The target is a bacterial 3-keto-disaccharide hydrolase domain-containing protein.

Target sequence: MIGDRRSNAVESQVRYDFTQPLEGWETVTGKWGVEDVPGASKGKALVQRATNNDFNVIVAPVGPYTDVDVTVRFKPISGREDASGGIVFRFSDGRYYVIRANALEDNFNLYYYDRGRRQITGARVKAPALGQWHKLHISAEHDHIKGWLNDQPLIDHRDSRFASGRIGLWTKADSITAFDDLVISPIKP

Starting minibinder sequence: VAQYVYYEGGKRYVVSTQLLEDDNGRRYLLRMIIVRVLKDDDDYDDDDRYRTEEYHAEIFYLD

Folding the sequences together gives this model.
């Protein structure tokens, strides 16, 4: 039997440079669209523009994953109350982890969401600059969650609440945030 | 294009200037000044320590 029914996302890397229309992406909340953005690697990026939700989430059309490595670039453009970007991982049934940076705060936090957001842990870091591109990176292997901002290791924590799910992108409140170069790499057993 | 953060009088100031492009391809600078104050102690169960007190944003077209 050929293994042709397995998803390539389970066994291979997936990359989004947002040069194509969003096909198969699930908008959970927010206003997500592809726009021309200065400094995007191919000139276009995925931008979240809703200002009236608590959280804004879009989920990529691949997965699910149990163990996964994810990188994305983000540009916090504006926000009065928040100027954040985050990686959603192990998204399933409206529950997920998120690691996020915020251009208005000197922290880098890991949260889970289950009918509300709760902080798991965090690190103090200089707030990433508005209007510049930064890199978010996570790995999740079993219960071991790691997080980096601009290649600085900031999160190294164990949490076993969620075992598998999809990958997404996240902003809070009135953040206007661009994302580019999303790379999803399964961690093979 | 620059950002800096400073503290004065118990407030956190975020000053940012960005180069952006509108839908017609015109380039502009967005300058923001965001004045942040510490939340009360009983608000520490939130994810952020500061709230925005003042927000100023201006656009300057380059061409």
């Amino acid at each position: 039997m050929i293994g042709d029914r397995r998803s390539n996302a389970v066994e291979s890397q997936v990359r989004y440079d947002f040069t194509q229309p969003l096909e198969g992406w699930e908008t959970v909340t927010g206003k997500w669209g592809v726009e021309d953005v200065p400094g995007a690697s191919k000139g276009k990026a995925l931008v979240q523009r809703a200002t009236n939700n608590d959280f804004n989430v879009i989920v990529a059309p691949v997965g699910p994953y149990t163990d996964v490595d994810v990188t994305v670039r983000f540009k916090p453009i504006s926000g009065r109350e928040d100027a954040s970007g985050g990686i959603v991982f192990r998204f399933s049934d409206g529950r997920y982890y998120v690691i996020r940076a915020n251009a208005l705060e000197d922290n880098f936090n890991l949260y889970y969401y289950d009918r509300g957001r709760r902080q798991i842990t965090g690190a103090r870091v200089k707030a990433p600059a508005l209007g510049q591109w930064h890199k978010l990176h996570i790995s999740a292997e079993h219960d071991h969650i790691k997080g980096w901002l601009n290649d600085q290791p900031l999160i190294d924590h164990r949490d076993s609440r969620f075992a598998s799910g999809r990958i997404g992108l996240w902003t809070k409140a009135d953040s206007i945030t661009a994302f580019d170069d999303l790379v999803i790499s399964p961690i093979k057993p | 294009v620059a950002q800096y953060v400073y503290y004065e009088g118990g407030k956190r100031y975020v000053v940012s200037t960005q180069l952006l492009e509108d839908d017609n391809g015109r380039r502009y600078l967005l300058r923001m000044i965001i004045v942040r104050v510490l939340k009360d102690d009983d608000d520490y169960d939130d994810d952020d320590r500061y709230r925005t007190e003042e927000y100023h944003a201006e656009i300057f077209y380059l061409d």

Every structure and binding effect described here comes from computation, and none has been measured.

What happens when Arg12, in the binder's second strand, is swapped to Asn? The mutant ranks lower than the starting design. Arg12 forms a salt bridge with the target's Asp106 and a hydrogen bond to the backbone of its Leu104. Asn is neutral and much shorter, so it probably cannot replace either link, although the mutant cannot be placed reliably enough to tell. The starting sequence remains the working design.

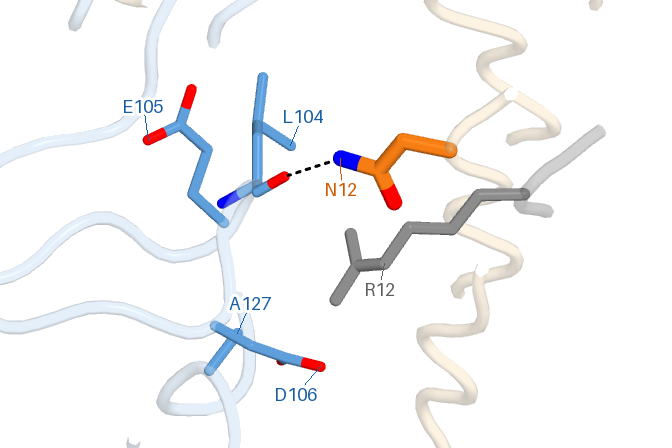
Arg12 to Asn near the target's Leu104, Glu105 and Asp106, with the old side chain gray, the new one orange and target residues blue. Throughout, dashed lines are the polar contacts of just the one model drawn; a bond that most other predictions lack is treated as absent in the text.

How does the binder fare with Thr52 to Trp, in its fourth strand? It is predicted to bind more weakly. Thr52 lies against the target's Arg80 and hydrogen-bonds to that residue's backbone. The mutant's binding position is uncertain, but a bulky indole plausibly fits poorly where a small hydroxyl-bearing side chain approaches the target so closely. Thr52 stays.

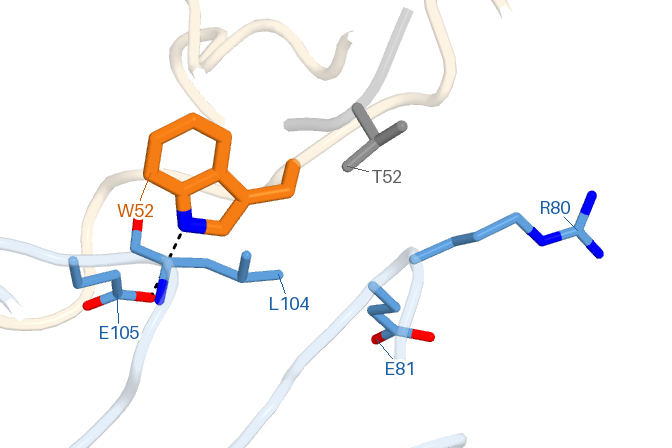
Thr52 to Trp beside the target's Arg80, Glu81, Leu104 and Glu105.

What do Val1 to Leu, at the binder's N-terminus, and Tyr50 to Asn, in its fourth strand, do together? The pair scores below the working design and is dropped. Val1 only grazes the target's Gln132, while Tyr50 hydrogen-bonds through its backbone to the target's Glu105. Asn could make that bond too, though it may support the strand less well. With two swaps and no dependable model of the complex, neither can be singled out.

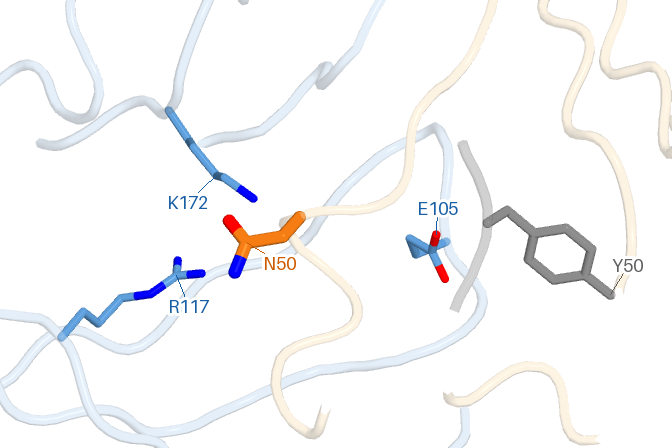
Tyr50 to Asn, laid onto the earlier design's pose, with the target's Glu105, Arg117 and Lys172.

What is the effect of Ser16 to Ala, in the binder's second strand? The predicted effect is positive. Both side chains rest against the target's Leu130, so the partner is unchanged. Removing the hydroxyl leaves a methyl group, which probably suits this hydrophobic neighbor better. Ala16 enters the working design.

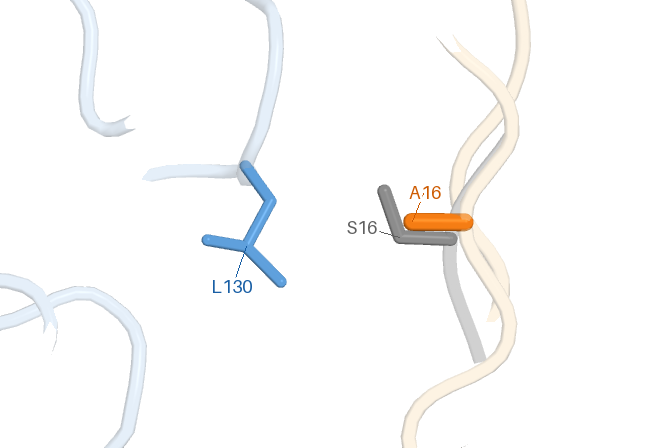
Ser16 to Ala next to the target's Leu130.

Where does Tyr7 to Glu, in the first strand, leave the binder? The mutant is expected to be a much stronger binder. Tyr7 hydrogen-bonds to the target's Asp106, whereas Glu7 has no lasting partner on the target.

The other changes appear in the binder's acidic loop. Its Asp46 gains contact with the target's Tyr111, and its Asp47 settles against the target's Asn107 with a hydrogen bond. Two salt bridges disappear, from binder Asp47 to target Arg117 and from binder Asp48 to target Lys172. The loop may be better seated, but the contacts do not show how this swap would cause that. Glu7 is carried forward.

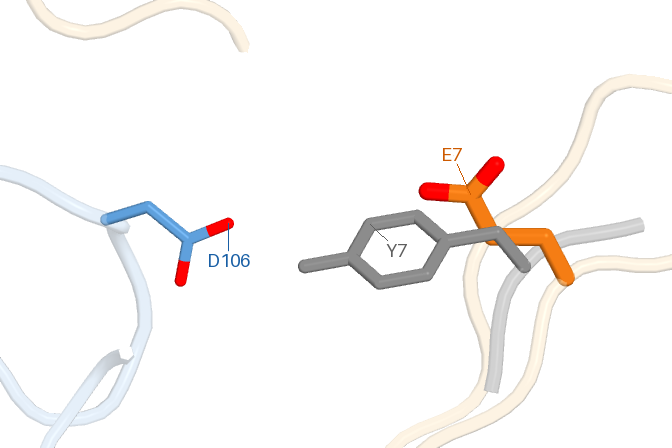
Tyr7 to Glu near the target's Asp106.

What follows from Ala2 to Gly, near the start of the same strand? This mutant ranks lower than the working design. Ala2 makes no consistent contact with the target, and Gly2 merely brushes the target's Gln132. That explains little, although glycine's flexibility could loosen the strand. Ala2 is retained.

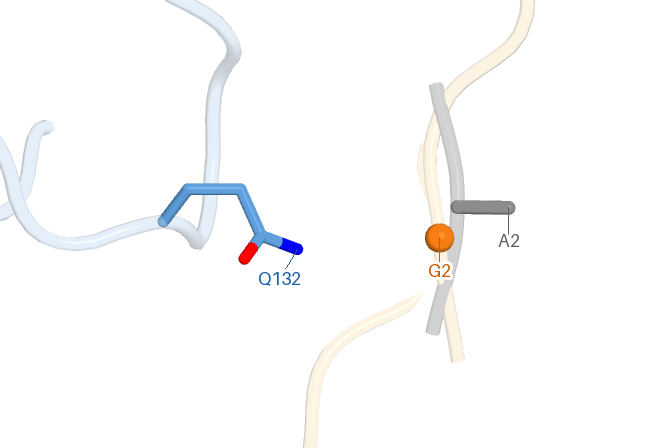
Ala2 to Gly near the target's Gln132.

What about Glu53 to Lys, in the binder's fourth strand? The predicted effect is strongly negative, and the swap is discarded. Either side chain has only marginal contact with the target's Arg80, so direct contacts do not account for the loss. Reversing the charge might create repulsion from that arginine or upset charge pairing within the binder.

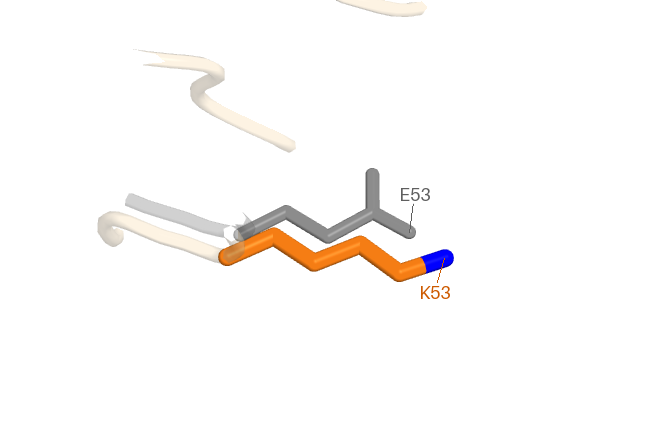
Glu53 to Lys, with no target residue close enough to be drawn.

How do Leu30 to Val, in the binder's third strand, and Arg49 to Leu, in its acidic loop, work out together? The mutant scores far below the working design. Leu30 lightly touches the target's Ile77 and Ser78. Arg49 makes a backbone hydrogen bond to the target's Glu105 and sits near the like charge of the target's Arg124.

Removing that repulsion might seem useful, but the mutant has no trustworthy bound arrangement. Shortening one side chain or putting a hydrophobic one in a charged loop could each be responsible. Neither swap is kept.

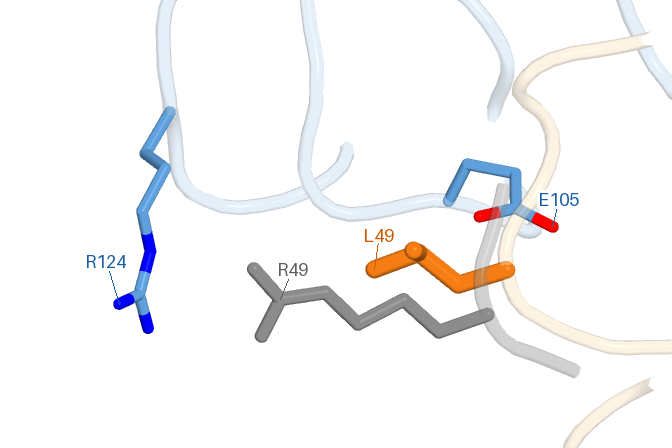
Arg49 to Leu beside the target's Glu105 and Arg124.

What comes of Met32 to Glu with Val35 to Pro, both in the binder's third strand? The mutant is predicted to bind much more weakly, and both swaps are set aside. Met32 lies against the target's Ser78 and Leu130, while Val35 has no regular target partner. The new complex cannot be modelled with confidence. Glu may pay a price for burying charge beside a leucine, and Pro, which lacks a backbone NH, may disrupt the sheet, but their effects cannot be separated.

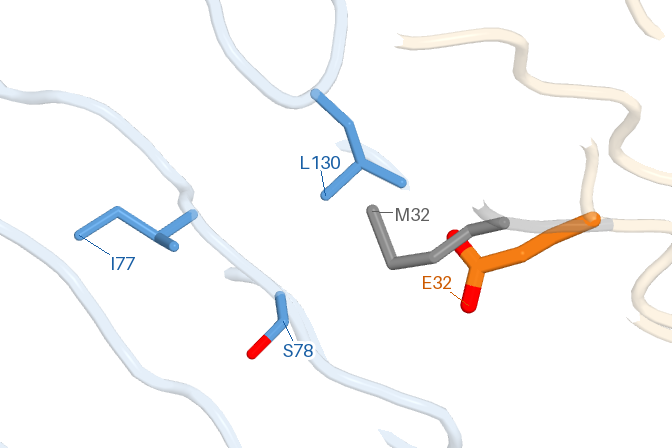
Met32 to Glu among the target's Ile77, Ser78 and Leu130.

How does the binder respond to Tyr50 to Asn combined with Tyr55 to Thr? It ranks far lower than the working design. In the binder's fourth strand, Tyr50 now leans on the target's Glu105 as well as bonding to it through the backbone, and Tyr55 covers the target's Gly79 and Arg80. Losing two broad aromatic surfaces is a plausible cause, though the mutant's placement is unresolved and neither swap is tested alone. Both tyrosines stay.

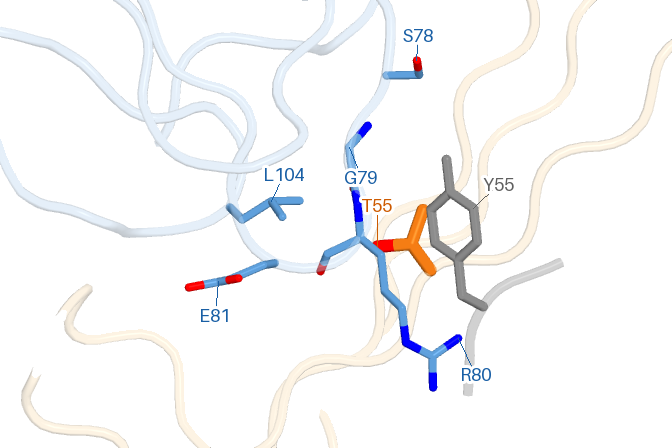
Tyr55 to Thr, laid onto the earlier design's pose, near the target's Gly79, Arg80 and Glu81.

What does Asp48 to Gly do in the binder's acidic loop? The mutant scores about level with the working design. Asp48 has mixed surroundings on the target: a salt bridge with Arg100, a hydrogen bond to Asn107, contact with Glu105, and repulsion from both Glu105 and Asp82. Gly48 only skims Glu105 and Asn107.

Meanwhile, the binder's Asp47 trades side-chain bonds to the target's Asn107 and Asn109 for backbone bonds to the target's Arg100 and Asn107, and comes near the target's Asp82. Gains and losses appear to cancel, and Asp48 remains.

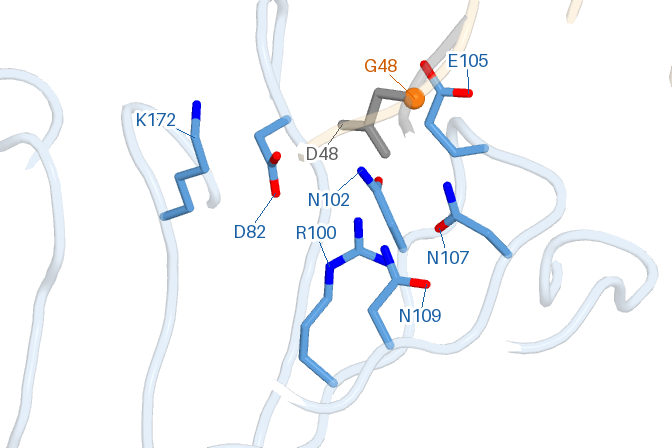
Asp48 to Gly among the target's Asp82, Arg100, Glu105 and Asn107.

And what of Asp48 to Leu? This mutant is expected to be a weaker binder and is not adopted. Leu48 keeps contact with the target's Glu105 but gives up the polar links. The binder's Asp47 takes over the bridge to the target's Arg100 and bonds to its Tyr111, while the binder's Asp46 loses its hold on the target's Tyr111 and Arg117. Since Gly is tolerated, the missing charge alone is an unlikely explanation. Hydrophobic bulk in this polar site more probably displaces the loop.

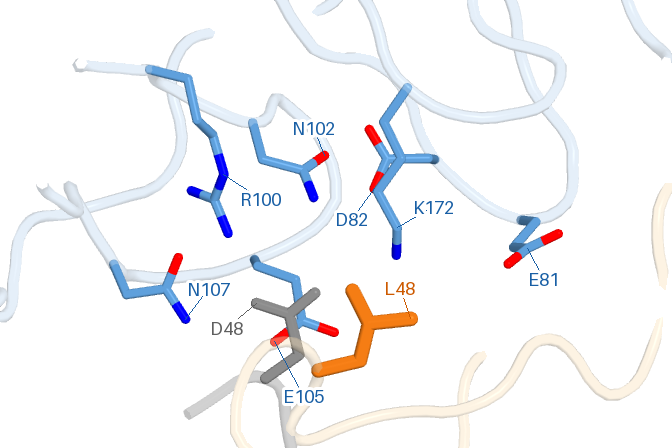
Asp48 to Leu among the target's Asp82, Arg100, Glu105 and Lys172.

How does Asp46 to Phe, in the same loop, compare with the working design? It ranks far lower. Asp46 sits against the target's Tyr111 and forms salt bridges with its Arg117 and Lys172. Phe46 instead lies against the target's Gln119 and Gly122, with backbone bonds to its Asn109 and Gln119.

The binder's Asp47 and Asp48 pick up the two salt bridges, but Asp47 loses its bonds to the target's Asn107 and Asn109. An acid at position 46 seems to hold the loop in place against this basic patch, and Asp46 is kept.

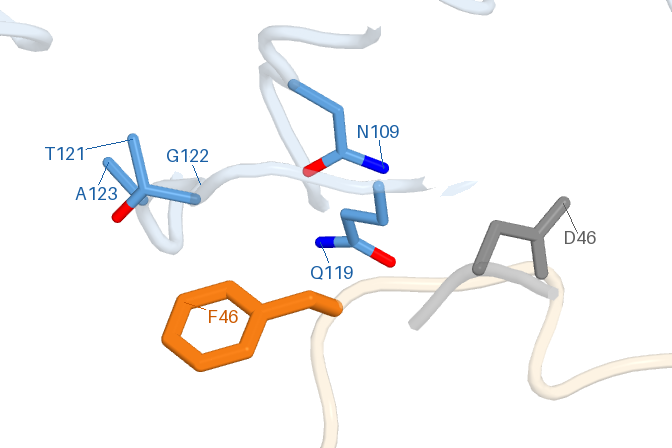
Asp46 to Phe, with the old binder laid onto the new pose, near the target's Asn109, Gln119 and Gly122.

What results when Asp48 to Gly is paired with Thr52 to Leu? The predicted effect is large and negative, so neither swap is taken up. The binder gives up Asp48's salt bridge to the target's Arg100 and Thr52's hydroxyl beside the target's Arg80 backbone, and no convincing complex emerges. Because Gly48 alone makes little difference, suspicion falls on Leu52 or on the combination. That agrees with the Trp result, since both replacements are larger than Thr and lack its hydroxyl.

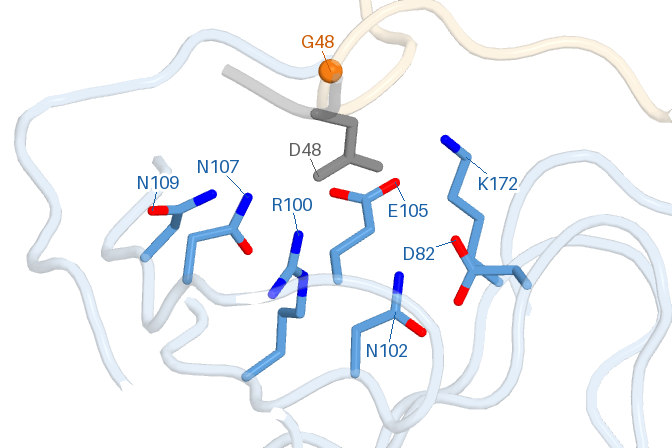
Asp48 to Gly near the target's Arg100, Glu105, Asn107 and Lys172.

What does Val14 to Leu, in the binder's second strand, bring? Predicted binding is essentially unchanged. Val14 only just reaches the target's Leu130, and the longer Leu14 makes fuller contact. The binder's Asp46 also gains a bridge to the target's Arg100 and contact with its Gln119, and the binder's Tyr55 bonds to the target's Gly79 backbone. These additions bring no clear benefit, for reasons the contacts do not reveal. Val14 stays.

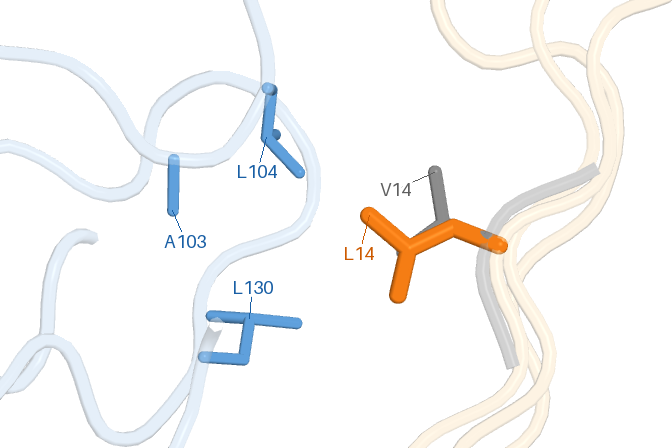
Val14 to Leu near the target's Ala103, Leu104 and Leu130.

How does Asp45 to Glu play out in the binder's acidic loop? The mutant ranks alongside the working design, which keeps Asp45. That residue has glancing contacts with the target's Tyr111, Arg117 and Gln119, and Glu45 retains the latter two. The binder's Asp46 adds links to the target's Arg100 and Gln119, and its Asp47 adds a backbone bond to the target's Asn107. This peripheral position appears to accept either length of acid.

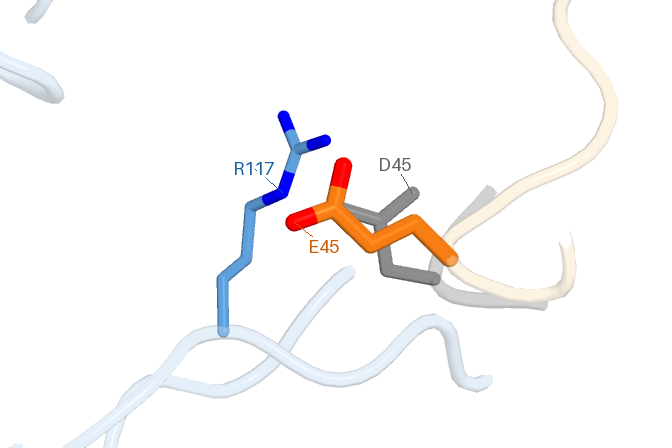
Asp45 to Glu near the target's Arg117.

What happens with Asp47 to Asn in that loop? The mutant is predicted to bind far more weakly. Asp47 hydrogen-bonds to the target's Asn107, Asn109 and Gln119. Asn47 keeps similar contacts, though it now reaches Gln119 only through its backbone and adds a backbone bond to Asn107. Such small changes hardly explain the drop. The lost negative charge may matter, given the target's nearby Arg100 and Arg117. Asp47 is retained.

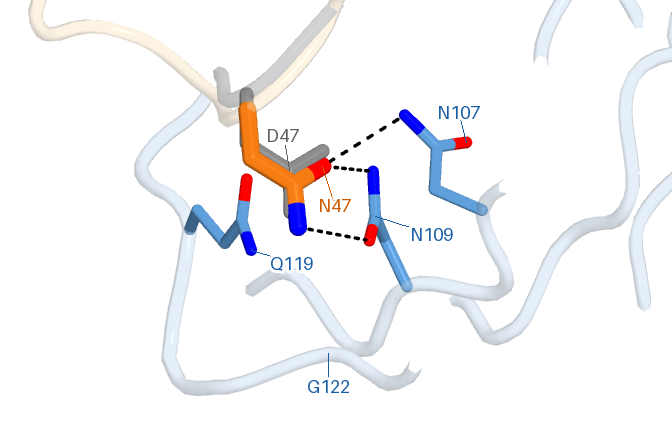
Asp47 to Asn among the target's Asn107, Asn109, Gln119 and Gly122.

What is the outcome of Met32 to Gln with Leu38 to Pro, both in the binder's third strand? The mutant scores above the working design, and both swaps are carried forward. Gln32 preserves Met's contacts with the target's Ser78 and Leu130 and adds a hydrogen bond to the target's Ile77 backbone. Unlike the Glu tried earlier, Gln is neutral and can donate such a bond. Neither Leu38 nor Pro38 engages the target consistently.

Elsewhere, the binder's Gln3 and Val14 gain contact with the target's Leu130, and Val14 also meets the target's Leu104. Binder Asp47 loses its close fit against target Asn107, as does binder Tyr55 against target Gly79. The new bond is an appealing explanation, but neither swap is tested alone.

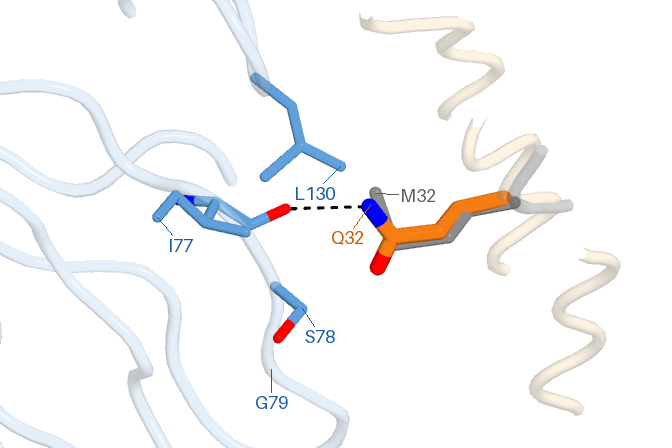
Met32 to Gln among the target's Ile77, Ser78, Gly79 and Leu130.

The best design overall therefore carries Tyr7 to Glu, Ser16 to Ala, Met32 to Gln and Leu38 to Pro. It ranks far higher than the starting design, and its interface is predicted with confidence.

Final sequence: VAQYVYEEGGKRYVVATQLLEDDNGRRYLLRQIIVRVPKDDDDYDDDDRYRTEEYHAEIFYLD

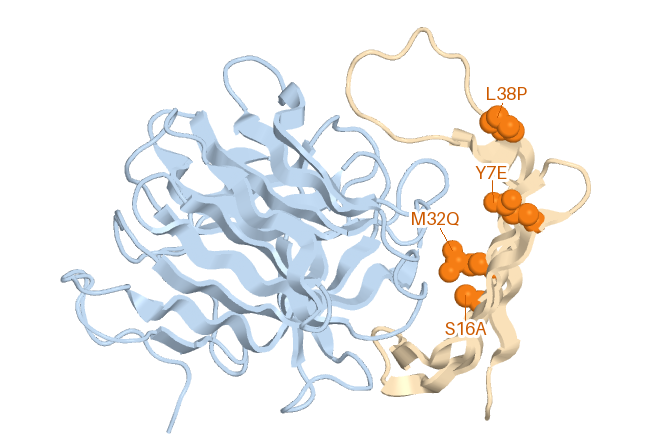
The whole final complex, with the target pale blue, the binder pale orange and side chains that differ from the start as orange spheres.

Against the target's hydrophobic Ile77 and Leu130, the predictions favor uncharged side chains. These are a small Ala at binder position 16, Val or Leu at 14, and Leu at 20, with Gln18 and Gln32 reaching the target's Ile77 backbone. Along the target's Leu104 to Asp106 loop, the favored design uses Arg12 and Arg36 for salt bridges and the backbones of Arg49 and Tyr50 for hydrogen bonds. It meets the target's Arg80 with a small, polar Thr52 and an aromatic Tyr55.

For the target's basic and polar patch, spanning Arg100, Asn107, Asn109, Tyr111, Arg117 and Gln119, the predictions favor an acidic binder loop, above all Asp46 and Asp47. Binder position 45 accepts either acid, and 48 accepts Asp or Gly. Binder position 7 does much better with Glu than Tyr, despite having no lasting target contact. The predictions argue against hydrophobic bulk at binder positions 46, 48 and 52, removing the charge at 12 or 47, Lys at 53 and Gly at 2.